The binder covers a mixed surface on its target, a DUF7684 domain-containing protein from Erythrobacteraceae. The site runs from an acidic helix with exposed tryptophan and leucine side chains, across a strand and neighboring loops, to a helix rich in aromatic residues. The binder is a 72-residue miniprotein that lays two helices against this surface.

Target sequence: MAPKYLQLEQGQQPPSLEAKSYRLVIVAEEEVPDEWRNRVANWIWSIGARYVIAWGCSCEEWHDSVDWANLEAFDFGKVPDKDHIMTTWHAKEPLSEAFWFAGFCADHPDLELSETIILHISAVSRREEMLAQYFDSQLDQSAK

Starting binder sequence: NKYEEFERYRAIDRPYQRPIRYLKQELRETIELIEDSDASEEEKQELIAEAEEIIYELKKKADEEMIRLRNQ

All structures and effects on binding described here come from computational prediction, with nothing measured. Each variant is built on and compared with the template, meaning the best design so far.

The first variant puts isoleucine in place of Arg10, in the binder's first helix, and predicted affinity stays about the same. The arginine forms salt bridges with target Glu60 and Asp64, whereas isoleucine rests against target Asp67. Those salt bridges may be worth little, as is common for exposed ion pairs, or the new packing may offset their loss. The starting design remains the template.

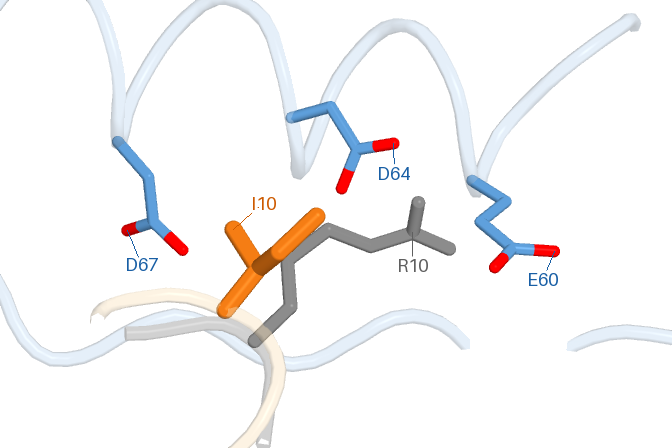
Isoleucine (orange) in place of binder Arg10 (gray), with target Glu60, Asp64 and Asp67 in blue. Dashes in these pictures mark polar contacts in a single prediction; some don't hold up in repeat predictions, and the text doesn't count them.

With serine in place of Asn71, at the end of the binder's second helix, predicted affinity is essentially unchanged. Serine keeps the hydrogen bonds to target Lys78, Asp81 and His84 and gives up only the packing against His84. A smaller polar residue seems sufficient here, but the change is not kept.

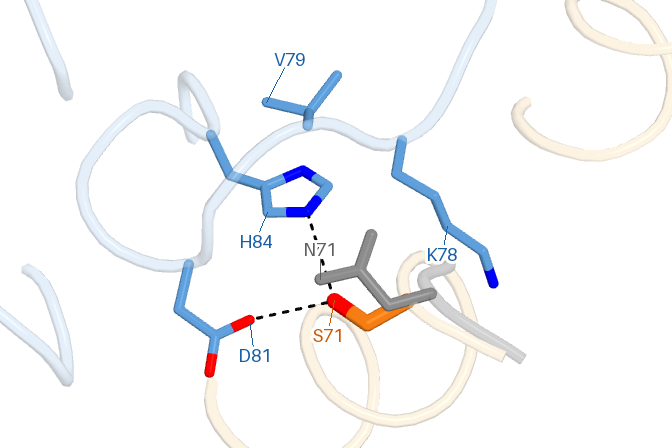
Serine in place of binder Asn71, near target Lys78, Asp81 and His84.

Lysine in place of Gln17, in the first helix, increases predicted affinity greatly. The glutamine lies against target Trp89. Lysine forms a salt bridge with target Asp67 and hydrogen bonds to target His63 and Thr87, including the latter's backbone. Binder Arg70 meanwhile loses its links to target Asp67 and Ile85. The trade probably pays because lysine's long chain delivers a positive charge to a cluster of acceptors between the target's helix and strand. This variant becomes the template.

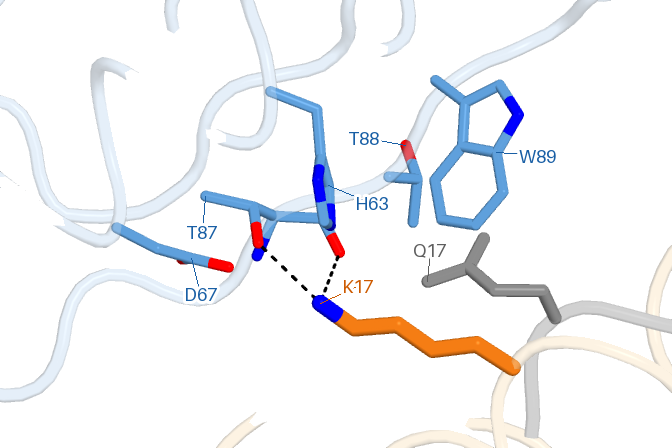
Lysine in place of binder Gln17, with target His63, Asp67, Thr87 and Trp89.

Putting threonine in place of Lys17 decreases predicted affinity sharply. Threonine touches target Trp89 but makes none of the lysine's bonds to His63, Asp67 and Thr87. It is neutral and presumably too short to reach them, so the template keeps lysine.

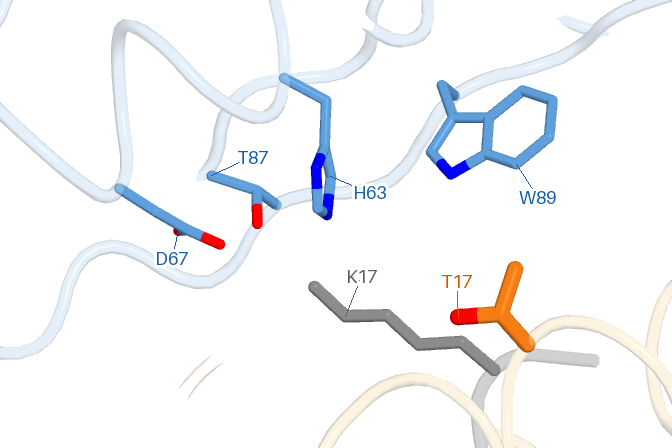
Threonine in place of binder Lys17, with target His63, Asp67, Thr87 and Trp89.

Next comes glutamine in place of Glu64, in the second helix, and predicted affinity increases. Both side chains sit against target Pro109, so the contacts do not explain the gain. One possibility is that shedding a negative charge helps beside a target loop carrying Asp107 and Asp110. The template now has both Lys17 and Gln64.

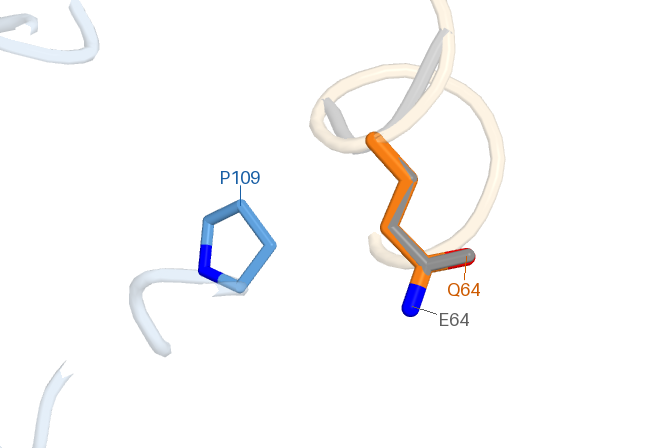
Glutamine in place of binder Glu64, beside target Pro109.

Lysine in place of Arg10 leaves predicted affinity about where it was. Either residue forms a salt bridge with target Asp64. Together with the isoleucine result, this suggests a tolerant position, and the arginine stays.

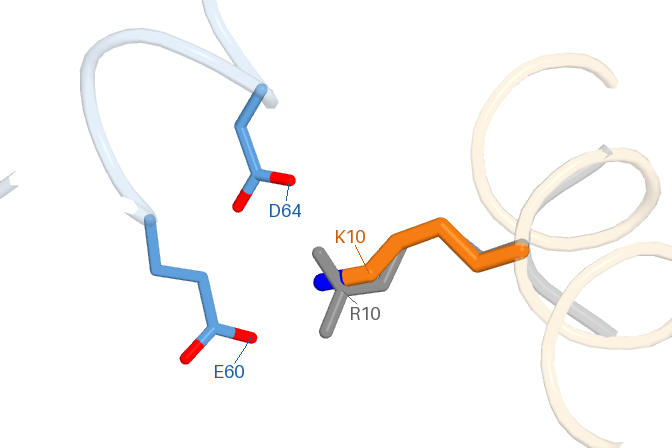
Lysine in place of binder Arg10, near target Glu60 and Asp64.

With glutamine in place of Asp63, in the second helix, there is a large decrease in predicted affinity. Like aspartate, glutamine hydrogen bonds to target Tyr51 and fits against Tyr51, Met86 and Pro109, and it even adds a bond to the backbone of target Asp107. The local contacts therefore give no clear reason. Binder Glu5, Lys17 and Ile20 each lose some packing, which hints that the longer, neutral side chain alters how the whole binder sits. Asp63 is retained.

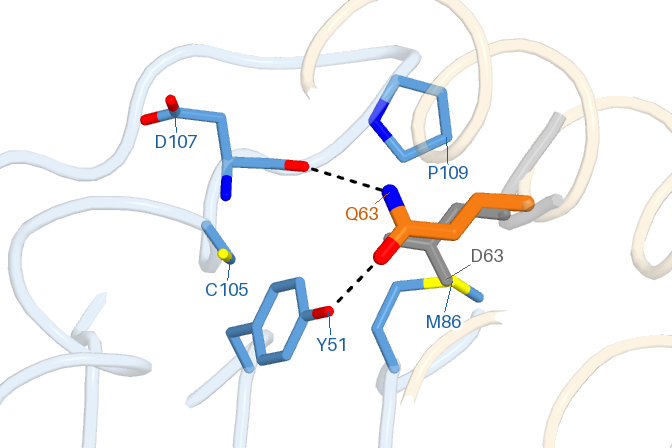
Glutamine in place of binder Asp63, with target Tyr51, Met86, Asp107 and Pro109.

Alanine in place of Glu5, early in the first helix, decreases predicted affinity. The glutamate lies across target Leu71 and Phe76, while alanine reaches only Phe76. Binder Lys17 also loses its salt bridge to target Asp67. A charged side chain can supply useful packing through its carbon atoms, and that may be the role of Glu5, which stays.

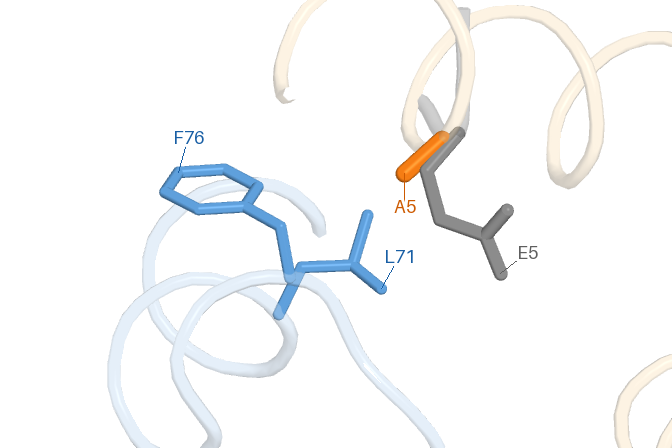
Alanine in place of binder Glu5, beside target Leu71 and Phe76.

When the first helix carries methionine in place of Ile31, predicted affinity decreases. Isoleucine only grazes target Ser142, and methionine has no consistent target contact. The cost is probably indirect, since binder Ile20 loses its packing against target Thr88 and Phe101. The change is dropped.

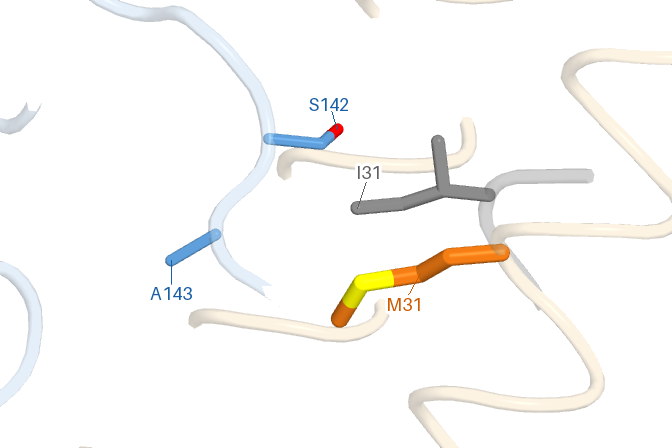
Methionine in place of binder Ile31, with target Ser142 and Ala143.

Glutamine in place of Lys17 restores the starting residue, now alongside Gln64, and predicted affinity decreases steeply. Glutamine bonds to the backbone of target Thr87 and contacts Thr88 and Trp89, but it lacks the bond to His63 and the salt bridge to Asp67. Binder Arg70 pairs with that aspartate again without making up the loss. Glutamine is long enough to reach the strand, so lysine's charged tip looks like the important feature, and Lys17 remains.

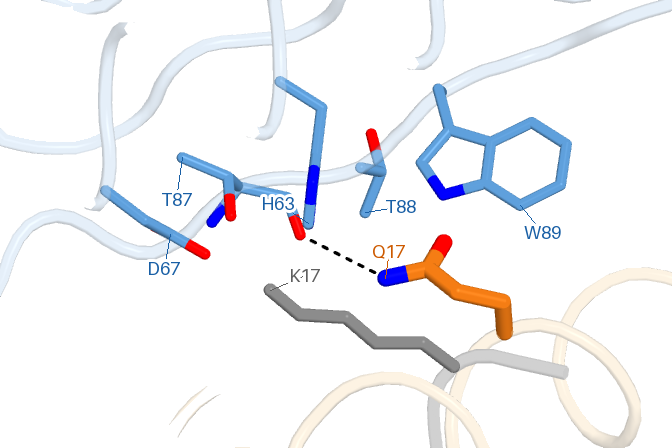
Glutamine in place of binder Lys17, with target His63, Asp67, Thr87, Thr88 and Trp89.

A variant with arginine in place of Lys24, in the first helix, shows a decrease in predicted affinity. Lysine hydrogen bonds to target His90 and pairs with Glu93. Arginine still leans on target Trp100 but exchanges both polar partners for Glu97. The charge is the same, yet the compact amine apparently suits this spot better than the broad guanidinium group. The template keeps Lys24.

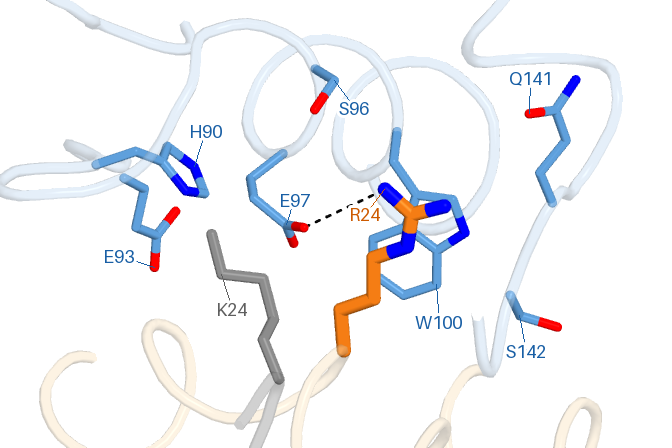
Arginine in place of binder Lys24, with target His90, Glu93, Glu97 and Trp100.

Histidine in place of Ile31 decreases predicted affinity. A glancing contact with target Ser142 gives way to an equally faint one with Gln141. As with methionine, binder Ile20 loses contact with target Thr88 and Phe101, so Ile31 may help position the helix from the edge of the interface. It stays in the template.

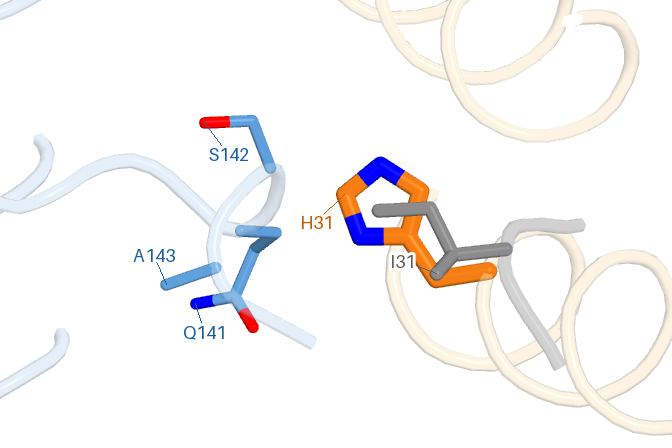
Histidine in place of binder Ile31, near target Gln141, Ser142 and Ala143.

Lysine in place of Arg21, also in the first helix, makes no appreciable difference to predicted affinity. Arginine brushes the target loop from Ala91 to Glu93, and lysine settles against Glu93. Either positive residue seems acceptable at this peripheral position, and the template is unchanged.

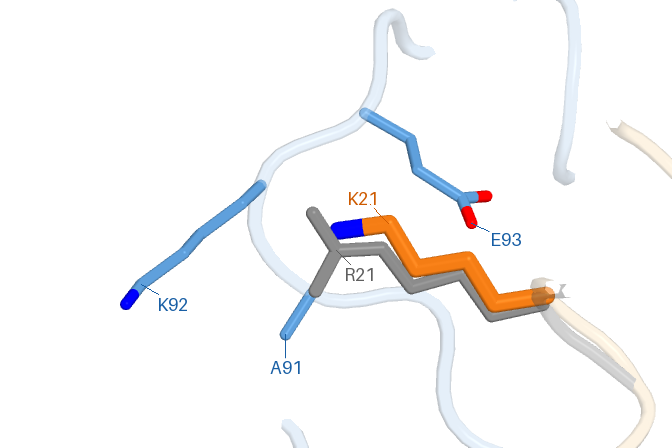
Lysine in place of binder Arg21, beside target Ala91, Lys92 and Glu93.

With phenylalanine in place of Arg70, late in the second helix, predicted affinity decreases greatly. Arginine both touches and hydrogen bonds to target His84. The ring keeps that packing and adds target Leu71, but cannot make the bond. Binder Glu5 and Tyr9 lose contact with target Leu71 and His84, respectively, and binder Lys17 loses its salt bridge. The ring may be gaining its place at its neighbors' expense, and it is not kept.

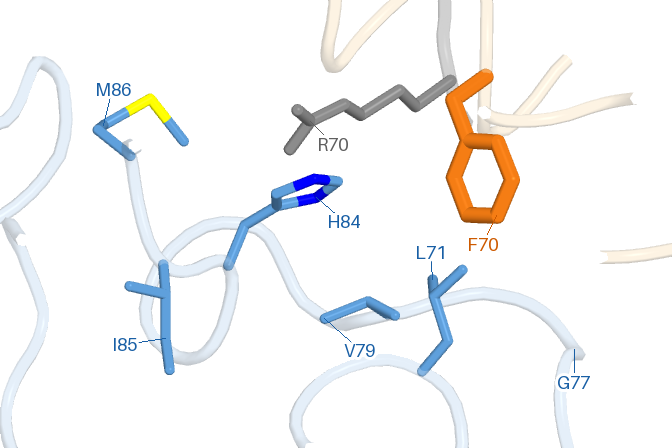
Phenylalanine in place of binder Arg70, with target Leu71 and His84.

Tyrosine in place of Arg70 brings a decrease in predicted affinity. It packs as phenylalanine does and adds hydrogen bonds to the backbone of target Phe76 and Gly77, which may explain the smaller penalty. Arginine's bond to target His84 is still missing, and binder Glu5, Tyr9 and Lys17 suffer the same losses. Arg70 stays.

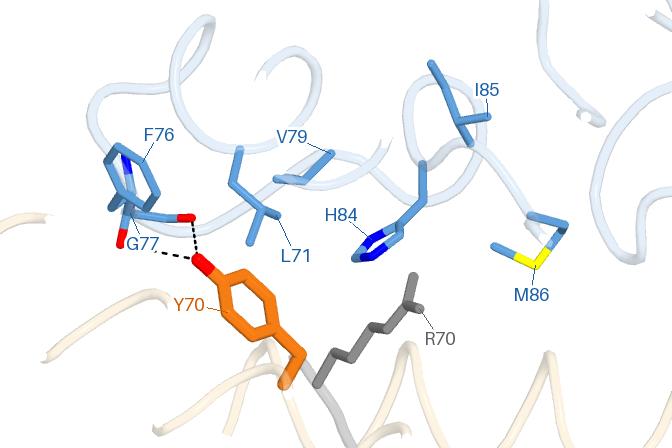
Tyrosine in place of binder Arg70, with target Leu71, Phe76, Gly77 and His84.

Glutamine in place of Phe6, in the first helix, decreases predicted affinity by a wide margin. The phenyl ring spreads over target Asp64, Asp67, Trp68 and Leu71. Glutamine manages only contact with Trp68 and a bond to the backbone of Asp64, and binder Lys17 again loses its salt bridge. A flexible polar side chain seems a poor substitute for a broad hydrophobic face here, so Phe6 is retained.

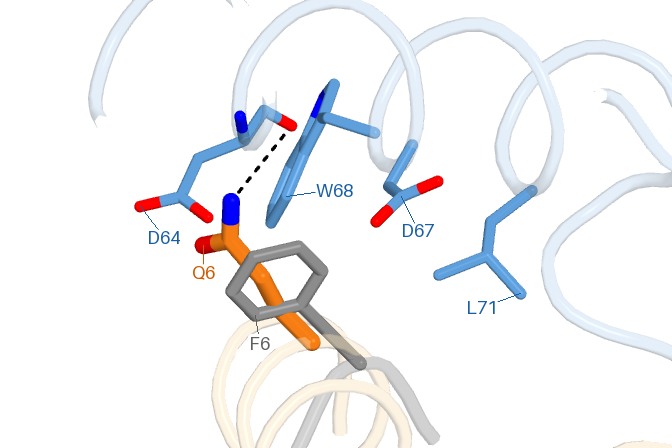
Glutamine in place of binder Phe6, with target Asp64, Asp67, Trp68 and Leu71.

The best design overall has lysine in place of Gln17 and glutamine in place of Glu64. Its predicted affinity is far higher than the starting design's, and its interface is modelled with confidence.

Final binder sequence: NKYEEFERYRAIDRPYKRPIRYLKQELRETIELIEDSDASEEEKQELIAEAEEIIYELKKKADQEMIRLRNQ

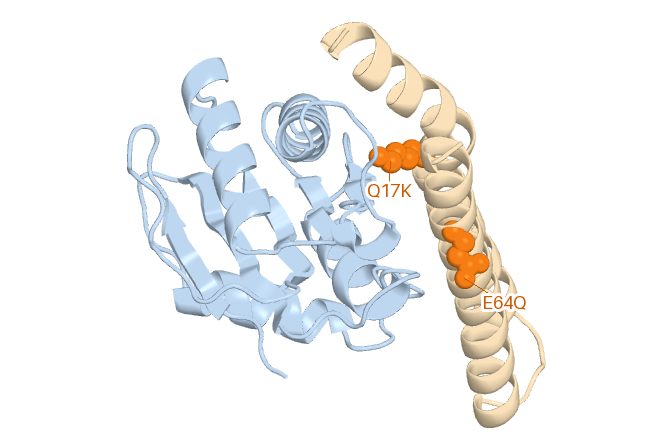
The final complex, with the target in pale blue, the binder in pale orange, and binder Lys17 and Gln64 as orange spheres.

For this target, the predictions favor above all a lysine at binder position 17, reaching target His63, Asp67 and Thr87. Along the same binder helix, they favor an aromatic ring at 6 against target Trp68 and Leu71, a side chain at 5 long enough to span target Leu71 and Phe76, and lysine at 24 for target His90 and Glu93. In the second helix, they prefer a short aspartate at 63 beside target Tyr51, neutral glutamine over glutamate at 64, and arginine at 70 against target His84.

Binder positions 10, 21 and 71 tolerate the changes tried. The predictions argue against neutral residues at 17, aromatic rings at 70 and replacing Ile31, even though it scarcely meets the target. They also discourage gaining a local contact at the cost of the Lys17 salt bridge or the packing along the binder's first helix.